The surface this antibody covers on its target, a lipoyl-binding domain-containing protein, combines a short helical stretch with neighboring strands and loops. Acidic side chains lie there among hydrophobic ones.

Target sequence: MTVKYHVNGLWIEKKDDQIIIGLSEKGQDDAGDIMFANLMIDSDYLEAGDTLIGVEGAKAVTDFTTPFAGNVLAIHEAIEEDFDLLNSTDRADNWIVKLRPKDTSLFSQLLDKPFPSEDSVG

Starting antibody Fv: VH: EVQLVQSGAEVKKPGASVKVSCKASGYTFTNSYIHWVRQAPGQGLEWIGGIWPGTGKTVYRRKFQGRVTMTADTSTSTVYMELSSLRSEDTAVYYCARFDRLTGGLVWGQGTLVTVSS VL: DVQVTQSPSSLSASVGDRVTITCRSSQSLTGILGKNRFSWYLHKPGKAPQLLIYEVSNRASGVPDRFSGSGSGTDFTLTISSLQPEDFATYYCMQSFGKQKTFGQGTKVEIK

The predicted pose of the binder on its target:
């Protein structure tokens, strides 16, 4: 099981034939304290670039899109009743969707850390 | 099909506690809150609180804070509501209900009559 | 806390009548992204409440066309265009915001 990070503010965990996508520390930092969320998954199948969730945070209104296409296995429906789950640092709280992806080749290209590397030091 | 099946009717004396169960099926148990709502005779529906079974996180309506405890058992897909220090005004039908994000409404269990009498 | 005021508390009507029930929320609870989670339920003694209308105006599956919902801001209305014998019941509105669920006081619709 390996967790990697997309630059748009998502963490992705690969486990067996599934991936789990959730809100990373970067996604939380970009949005600020989240006060509203709207899950935008309305199909059993997602294309890459489809919107998973929109959030209203103290810093920004942000839409998060899936980098992976696949069959939807589970949606974290409690988020629409408890927006504060998305402010948690626990991945059991801040996950959004579980997919069975058709293609995981992008996974090796994801970041190992939640924030992009700072290449201007030095 | 989502189903919520509750435990049977209870008769209790003032000062006792009651524990009502609600067994869920037809969805992923840990993915939504289960709420509890009651209706006393001749009264409207009154929200008591809810539990998110994934972590056991709870929210209680203020008037029940300190008397209500909600727990979940993920191995049996069952939530429990315990109400303590019972009074005659706690006589009611108690419902569990699951929030349905697609409608924003509730899917209800069959109800459990709790009677508090001396 | 959100308060929801429902009126009337009861009404008498005949089969075929048009019935209107109103609810007023103390606050508008829609964020710029959020849905308005305002719903209506039918409740008969000995049965679980039945969802009629969700998100202000959408009929739940299997609910007849005579039921309609409307509203905006803080004011919401359930209309039964032609009351049928099975419609004599108590009706509740509910506002859902986050984890909290707030019910109106109920409207008992009785046969005249």
């Amino acid at each position: 099981m390996t967790v990697k990070y997309h630059v748009n503010g998502l963490w992705i965990e690969k486990k067996d034939d599934q991936i789990i996508i959730g809100l990373s520390e970067k996604g939380q930092d970009d949005a600020g304290d989240i006060m509203f969320a709207n899950l935008m998954i309305d199909s059993d199948y997602l294309e890459a670039g489809d919107t998973l969730i929109g959030v209203e945070g103290a810093k920004a209104v942000t839409d998060f899109t899936t980098p992976f296409a696949g069959n939807v296995l589970a949606i974290h429906e409690a988020i629409e009743e408890d927006f504060d789950l998305l402010n948690s640092t626990d991945r059991a709280d801040n996950w959004i969707v579980k997919l069975r992806p058709k293609d995981t080749s992008l996974f090796s290209q994801l970041l190992d850390k939640p924030f992009p590397s700072e290449d201007s030091v030095g | 099909e989502v189903q919520l099946v509750q435990s049977g009717a209870e008769v209790k004396k003032p000062g006792a506690s009651v524990k009502v169960s609600c067994k869920a099926s037809g969805y992923t148990f840990t993915n939504s809150y289960i709420h509890w709502v009651r209706q006393a005779p001749g009264q409207g529906l009154e929200w008591i609180g809810g539990i998110w079974p994934g972590t056991g996180k709870t929210v209680y309506r203020r008037k029940f804070q300190g008397r209500v405890t909600m727990t979940a058992d993920t191995s049996t897909s069952t939530v429990y509501m315990e109400l303590s220090s019972l009074r005659s005004e706690d006589t009611a039908v108690y419902y569990c209900a699951r929030f349905d994000r697609l409608t924003g409404g509730l899917v209800w269990g069959q109800g459990t009559l709790v009677t508090v009498s001396s | 806390d959100v308060q929801v005021t429902q009126s009337p508390s009861s009404l008498s009507a005949s089969v075929g009548d048009r019935v209107t029930i109103t609810c007023r929320s103390s606050q508008s609870l829609t964020g710029i992204l959020g849905k308005n989670r305002f719903s209506w339920y039918l409740h008969k003694p000995g049965k679980a409440p039945q969802l009629l209308i969700y998100e202000v105006s959408n009929r739940a599956s299997g609910v007849p066309d005579r039921f309609s919902g409307s509203g905006s801001g803080t004011d919401f209305t359930l209309t039964i265009s032609s009351l049928q014998p099975e419609d004599f019941a108590t009706y509740y509105c509910m506002q859902s915001f986050g984890k909290q669920k707030t019910f109106g006081q109920g409207t008992k619709v009785e046969i005249k």

Binder residues carry the prefix H: for the heavy chain or L: for the light chain, and target residues have no prefix. Numbering runs sequentially along each chain and follows no antibody scheme. Each mutant is built from, and compared with, the best design so far, called the template. All structures and binding effects here are computed; none is measured.

## Mutant 1: H:Arg98 and L:Lys101

We begin with H:arginine 98 to serine in CDR-H3 and L:lysine 101 to tyrosine in CDR-L3. The starting design cannot be placed reliably on the target, so the original contacts are unknown. The pair is expected to lower affinity. The mutant's placement is also uncertain, leaving no structural explanation, and the starting design remains the template.

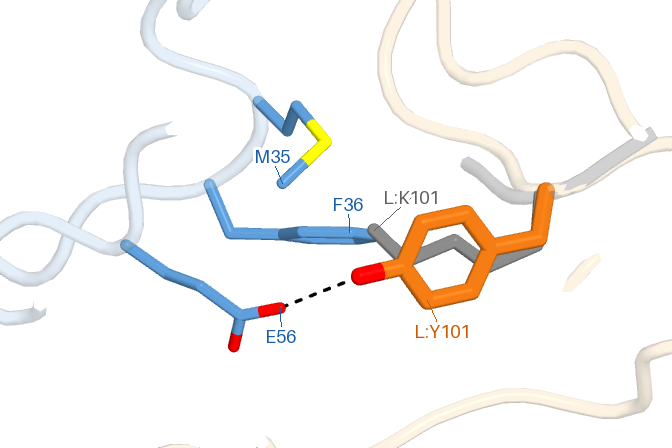
L:lysine 101 to tyrosine near Met35, Phe36 and Glu56, with the old binder laid onto the new pose, the old side chain gray, the new one orange and target residues blue. Dashes in these pictures mark polar contacts in a single prediction; only those that persist from model to model count as bonds in the text.

## Mutant 2: L:Ile32

Next is L:isoleucine 32 to arginine in CDR-L1, again with no dependable prior contacts. Following this mutation, the modelled complex is more stable. The arginine lies against Glu56 and Val61, forms a salt bridge with Glu56 and hydrogen-bonds to it through its own backbone. A polar side chain probably suits this acidic neighbor better than a hydrocarbon does. This mutant becomes the template.

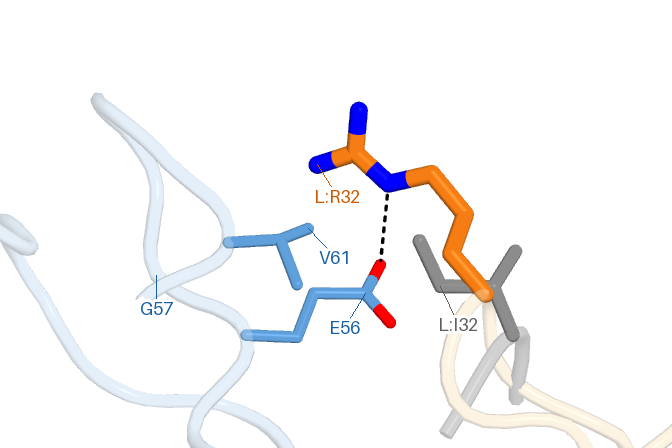
L:isoleucine 32 to arginine beside Glu56, Gly57 and Val61.

## Mutant 3: H:Arg101

In CDR-H3, H:arginine 101 to isoleucine replaces a residue that touches Leu39, Ile75, Glu77 and Glu80 and hydrogen-bonds to the Ile41 backbone. The predicted change in binding is a decrease. No reliable pose remains, though the loss of arginine's reach and charge is a plausible cause. We keep the arginine.

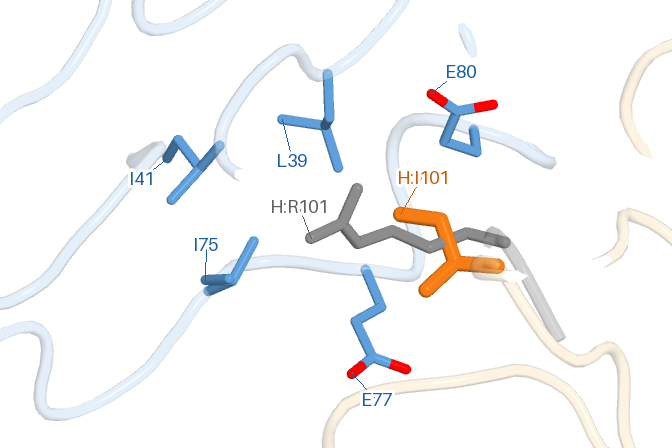
H:arginine 101 to isoleucine among Leu39, Ile41, Ile75, Glu77 and Glu80.

## Mutant 4: H:Trp52 and H:Phe99

Consider H:tryptophan 52 to leucine in CDR-H2, together with H:phenylalanine 99 to arginine in CDR-H3. The tryptophan rests on His76, Ala78 and Leu85, and the phenylalanine on Glu81. This pair greatly improves predicted binding.

Leucine keeps the Ala78 and Leu85 contacts, while arginine still touches Glu81 and adds a salt bridge to Glu80. Elsewhere, H:His35 loses its packing against Glu81, and H:Arg101 against Glu80. Better charge matching or reduced bulk could explain the gain, but neither mutation is tested alone. Both enter the template.

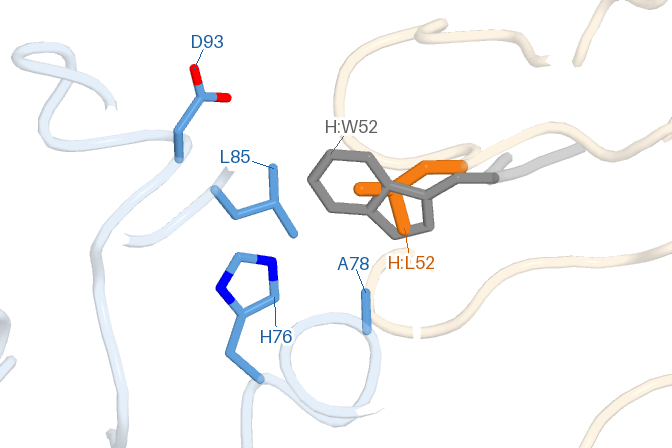
H:tryptophan 52 to leucine near His76, Ala78, Leu85 and Asp93.

## Mutant 5: H:Tyr33

H:Tyr33 in CDR-H1 lies against Ala78, Glu81 and Asp82 and hydrogen-bonds to Asp82. If we introduce H:tyrosine 33 to threonine, we see much looser predicted binding. Threonine hydrogen-bonds to Glu81 and H:Arg101 gains contact with Ile75, but these apparently cannot replace the ring's packing and the bond to Asp82. Tyrosine stays.

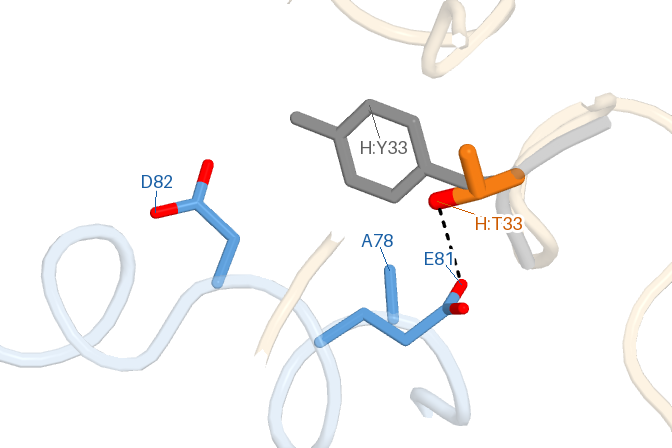
H:tyrosine 33 to threonine beside Ala78, Glu81 and Asp82.

## Mutant 6: H:Leu52 and L:Leu33

Here H:leucine 52 to glycine accompanies L:leucine 33 to tryptophan in CDR-L1. The first leucine touches Ala78 and Leu85, the second Phe36, Ala37 and Val55. The pair is predicted to make a far looser binder than the template.

Glycine makes no lasting contact. Tryptophan spreads over Phe36, Asn38, Met40, Gly54, Val55 and Val61 and hydrogen-bonds to Asp63, while H:Tyr33 gains a backbone hydrogen bond to Glu81. Added contacts evidently guarantee nothing: the missing leucine, the bulky ring or both may be costly. Neither mutation is kept.

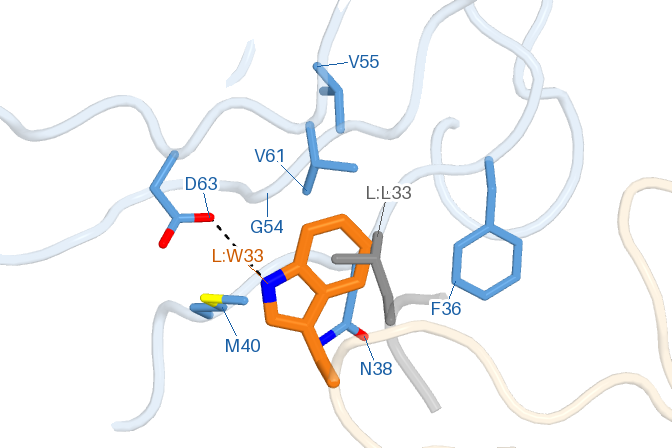
L:leucine 33 to tryptophan among Phe36, Asn38, Met40, Val55, Val61 and Asp63.

## Mutant 7: H:Arg101 and L:Arg32

We combine H:arginine 101 to tyrosine with L:arginine 32 to isoleucine. In the template, the former touches Glu77 and bonds to the Ile41 backbone, and the latter engages Glu56 and Val61. The combination is expected to lower affinity.

Tyrosine keeps those heavy-chain contacts and adds Leu39 and Ile75, while isoleucine loses only the salt bridge. Removing positive charge near acidic residues may hurt, although undoing mutant 2 could alone account for the result. The template stands.

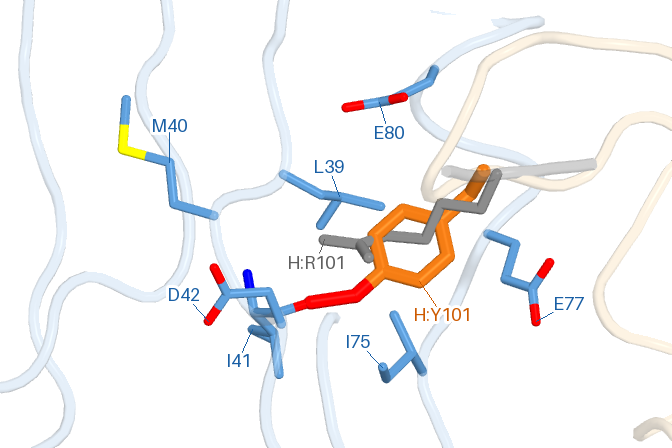
H:arginine 101 to tyrosine near Leu39, Ile41, Ile75 and Glu77.

## Mutant 8: H:Asn31 and H:Tyr33

CDR-H1 receives H:asparagine 31 to methionine and H:tyrosine 33 to asparagine. H:Asn31 touches Trp95 and pairs its backbone with those of Glu77 and Ala78, while H:Tyr33 contacts Ala78, Glu81 and Asp82. Following these mutations, the computed complex is far less stable.

Methionine preserves the backbone bonds but loses Trp95, and the new asparagine only hydrogen-bonds to Glu81. The resemblance to mutant 5 points to the missing tyrosine, without ruling out a cost from methionine. We discard both.

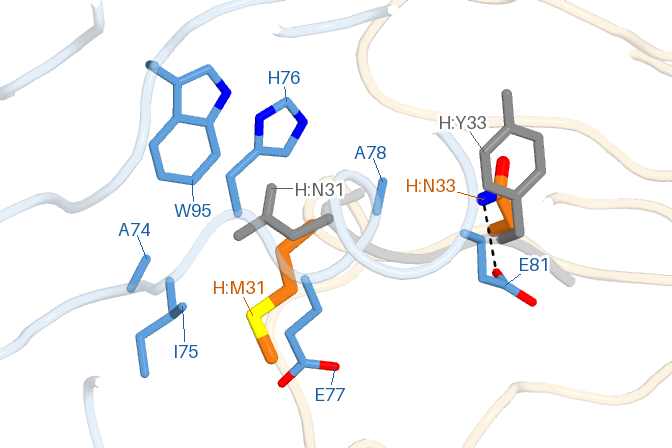
H:asparagine 31 to methionine and H:tyrosine 33 to asparagine near Glu77, Ala78, Glu81 and Trp95.

## Mutant 9: L:Arg32

L:arginine 32 to glutamine removes the charge that pairs with Glu56. The predicted change in binding is essentially none. Glutamine retains the backbone hydrogen bond and the packing against Glu56 and Val61, and L:Leu33 picks up Asn38. The salt bridge therefore seems dispensable if the side chain stays long and polar. The template keeps arginine.

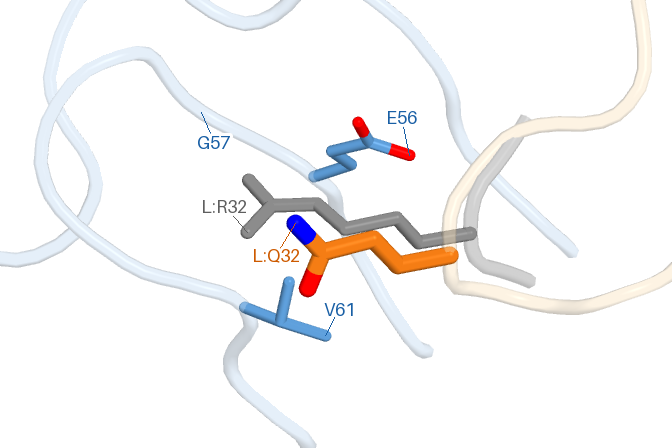
L:arginine 32 to glutamine beside Glu56, Gly57 and Val61.

## Mutant 10: H:Ser32

Consider H:serine 32 to tyrosine, at a CDR-H1 position that only grazes Glu77 and Ala78. This mutation worsens predicted binding. Tyrosine leans on Glu77 and hydrogen-bonds to it, and H:Arg99 gains packing against Glu80. Meanwhile, the Glu77 salt bridge passes from H:Arg98 to H:Arg101, suggesting that the larger ring disturbs a favorable arrangement of charges. Serine stays.

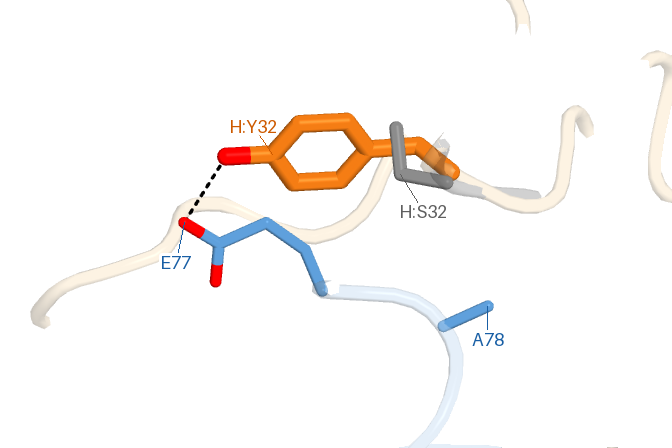
H:serine 32 to tyrosine beside Glu77 and Ala78.

## Mutant 11: H:Arg101

H:Arg101 lies along Glu77 and reaches the Ile41 backbone. If we introduce H:arginine 101 to valine, we see looser modelled binding. Valine touches Glu77 but loses the hydrogen bond, and H:Leu52 loses Leu85. Like isoleucine, it probably lacks the length and charged tip that suit this site. The template is unchanged.

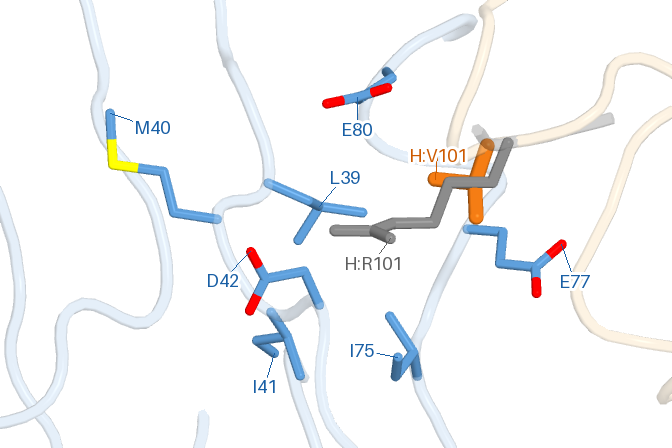
H:arginine 101 to valine near Leu39, Ile41, Ile75 and Glu77.

## Mutant 12: H:Arg101 and L:Gly31

Now H:arginine 101 to methionine joins L:glycine 31 to lysine in CDR-L1. The arginine engages Ile41 and Glu77, whereas the glycine merely brushes Glu56. The predicted result is a looser binder than the template.

Methionine meets Leu39, Ile75 and Glu77 without bonding to Ile41, and lysine remains marginal to Glu56. Hydrophobic contact seems a poor substitute for arginine's polar tip, though the mutations cannot be separated. Neither is carried forward.

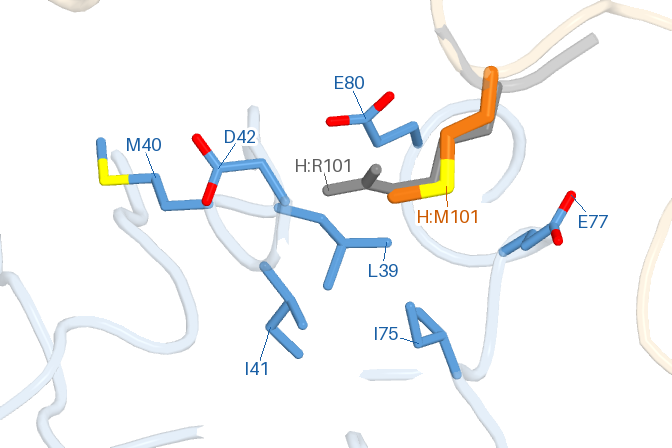
H:arginine 101 to methionine near Leu39, Ile41, Ile75 and Glu77.

## Mutant 13: H:Tyr33

H:tyrosine 33 to tryptophan enlarges the residue that covers Ala78, Glu81 and Asp82 and hydrogen-bonds to Asp82. It is expected to lower affinity sharply. Tryptophan covers the same residues but lacks that bond. Elsewhere, H:Leu52 loses Leu85, H:Arg101 gains Leu39 and Ile75, and L:Arg32 bonds to the Gly57 backbone.

Every replacement tried for this tyrosine loses the Asp82 bond, suggesting that its hydroxyl matters and an aromatic ring is not enough. We keep tyrosine.

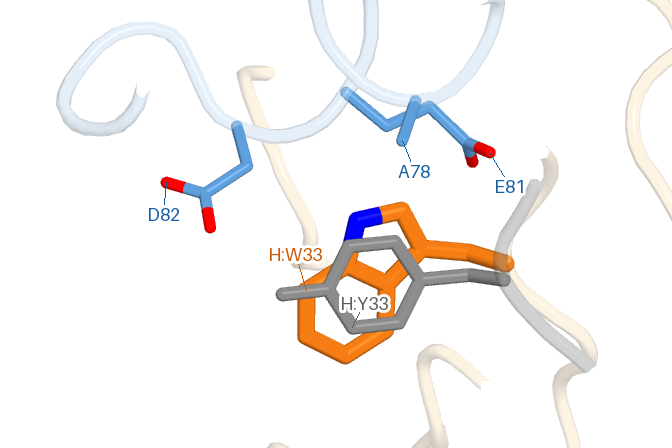
H:tyrosine 33 to tryptophan beside Ala78, Glu81 and Asp82.

## Mutant 14: H:Thr55

H:threonine 55 to valine alters a CDR-H2 residue that skims Ala92 and Asp93. Following this mutation, the modelled complex is about equally stable. Valine is similar in shape and just as peripheral, so the hydroxyl probably contributes little. The template retains threonine.

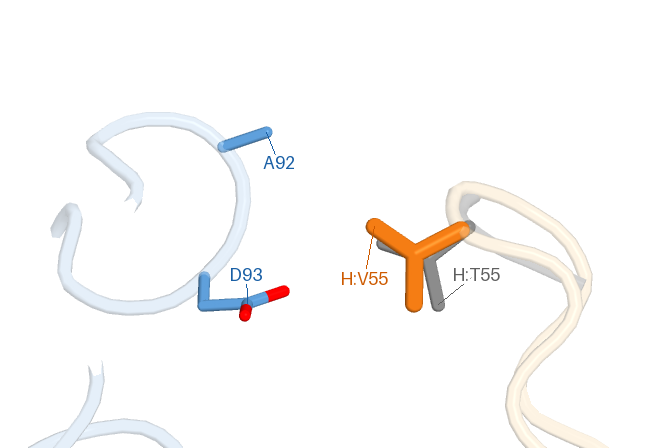
H:threonine 55 to valine near Ala92 and Asp93.

## Mutant 15: L:Arg32

L:arginine 32 to lysine preserves the charge of the residue contacting Glu56 and Val61. The computed change in binding is negligible. Lysine keeps the packing and backbone hydrogen bond without forming the salt bridge, and H:Arg101 gains Ile75. As with glutamine, a long polar side chain appears sufficient. Arginine remains.

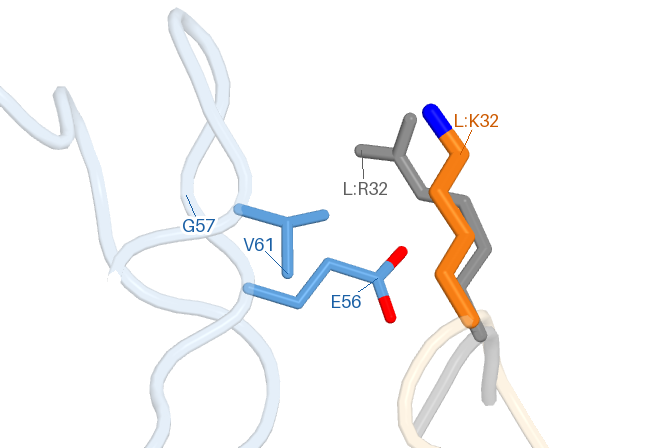
L:arginine 32 to lysine beside Glu56, Gly57 and Val61.

## Mutant 16: L:Lys99

Consider L:lysine 99 to leucine in CDR-L3. The lysine rests on Asp82, forms a salt bridge with it and shares a backbone-to-backbone hydrogen bond with Glu81. This mutation improves predicted binding.

Leucine keeps the backbone bond and fits against both Glu81 and Asp82. L:Arg37 gains contact with Phe36 and trades its Glu80 salt bridge for a bond to that residue's backbone, while H:Tyr33 loses its Glu81 packing. A snugger fit may outweigh the lost salt bridges, since pairing charges also costs them favorable contact with water. This mutant becomes the template.

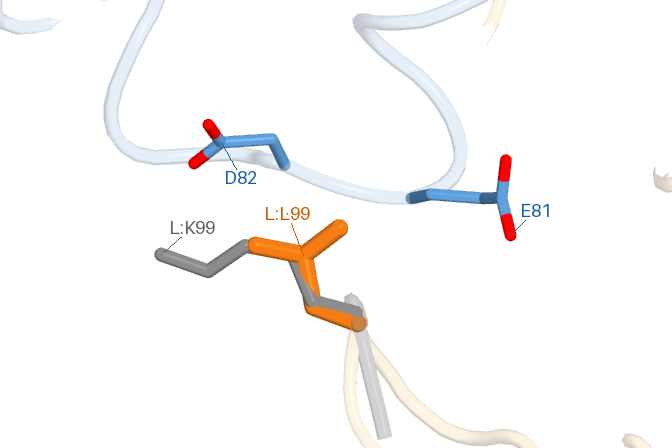
L:lysine 99 to leucine beside Glu81 and Asp82.

## Mutant 17: H:Asn31

In this template, H:Asn31 hydrogen-bonds to the Ile75 backbone, touches Trp95 and pairs its backbone with Glu77 and Ala78. If we introduce H:asparagine 31 to valine, predicted binding holds about steady. Valine loses the Ile75 bond, keeps the backbone pairing and lies against Glu77 and Trp95. The backbone may matter more here than the side chain. Asparagine stays.

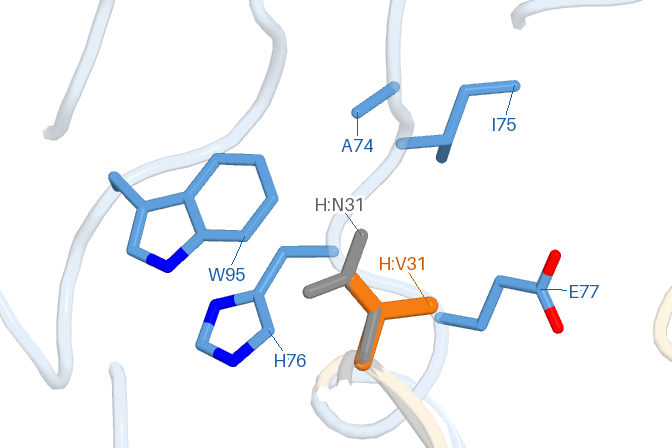
H:asparagine 31 to valine near Ile75, Glu77 and Trp95.

## The resulting design

The best design overall is mutant 16, whose predicted binding far exceeds that of the start and whose interface is modelled with confidence. It carries H:tryptophan 52 to leucine, H:phenylalanine 99 to arginine, L:isoleucine 32 to arginine and L:lysine 99 to leucine.

Final sequences: VH: EVQLVQSGAEVKKPGASVKVSCKASGYTFTNSYIHWVRQAPGQGLEWIGGILPGTGKTVYRRKFQGRVTMTADTSTSTVYMELSSLRSEDTAVYYCARRDRLTGGLVWGQGTLVTVSS VL: DVQVTQSPSSLSASVGDRVTITCRSSQSLTGRLGKNRFSWYLHKPGKAPQLLIYEVSNRASGVPDRFSGSGSGTDFTLTISSLQPEDFATYYCMQSFGLQKTFGQGTKVEIK

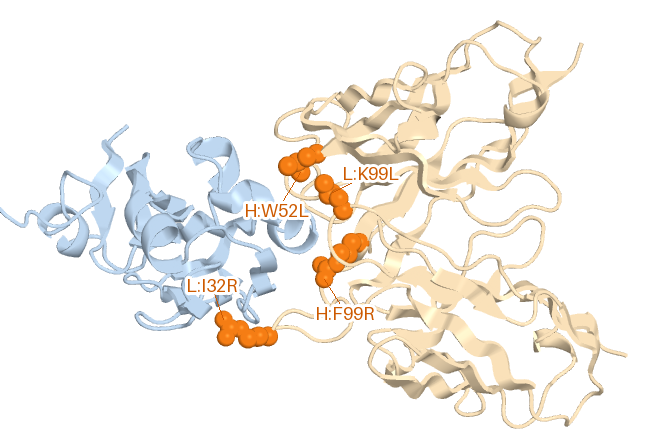
The final complex, with the target pale blue, the binder pale orange and side chains that differ from the start as orange spheres.

## What this target wants

The predictions favor positive and polar side chains around the acidic helical stretch. H:Arg98 pairs with Glu77, H:Arg99 with Glu80, L:Lys101 with Glu81 and H:Lys57 with Asp82, while H:His35 hydrogen-bonds to Glu81, though none of these is tested alone. The clearest preferences are for H:Tyr33, bonded to Asp82, and H:Arg101, which reaches the backbones of Leu39 and Ile41. Beside Glu56, L:32 favors a long polar residue, with arginine, lysine and glutamine serving about equally.

The models also favor moderate hydrophobic packing: H:Leu52 against Ala78 and Leu85, L:Leu33 and L:Phe97 against Phe36, and leucine over lysine at L:99 despite its acidic neighbors. H:31 and H:55 tolerate valine.

The predictions argue against replacing H:Tyr33, putting short hydrophobic residues at H:101 or isoleucine at L:32, crowding H:32 with tyrosine, and combining glycine at H:52 with tryptophan at L:33.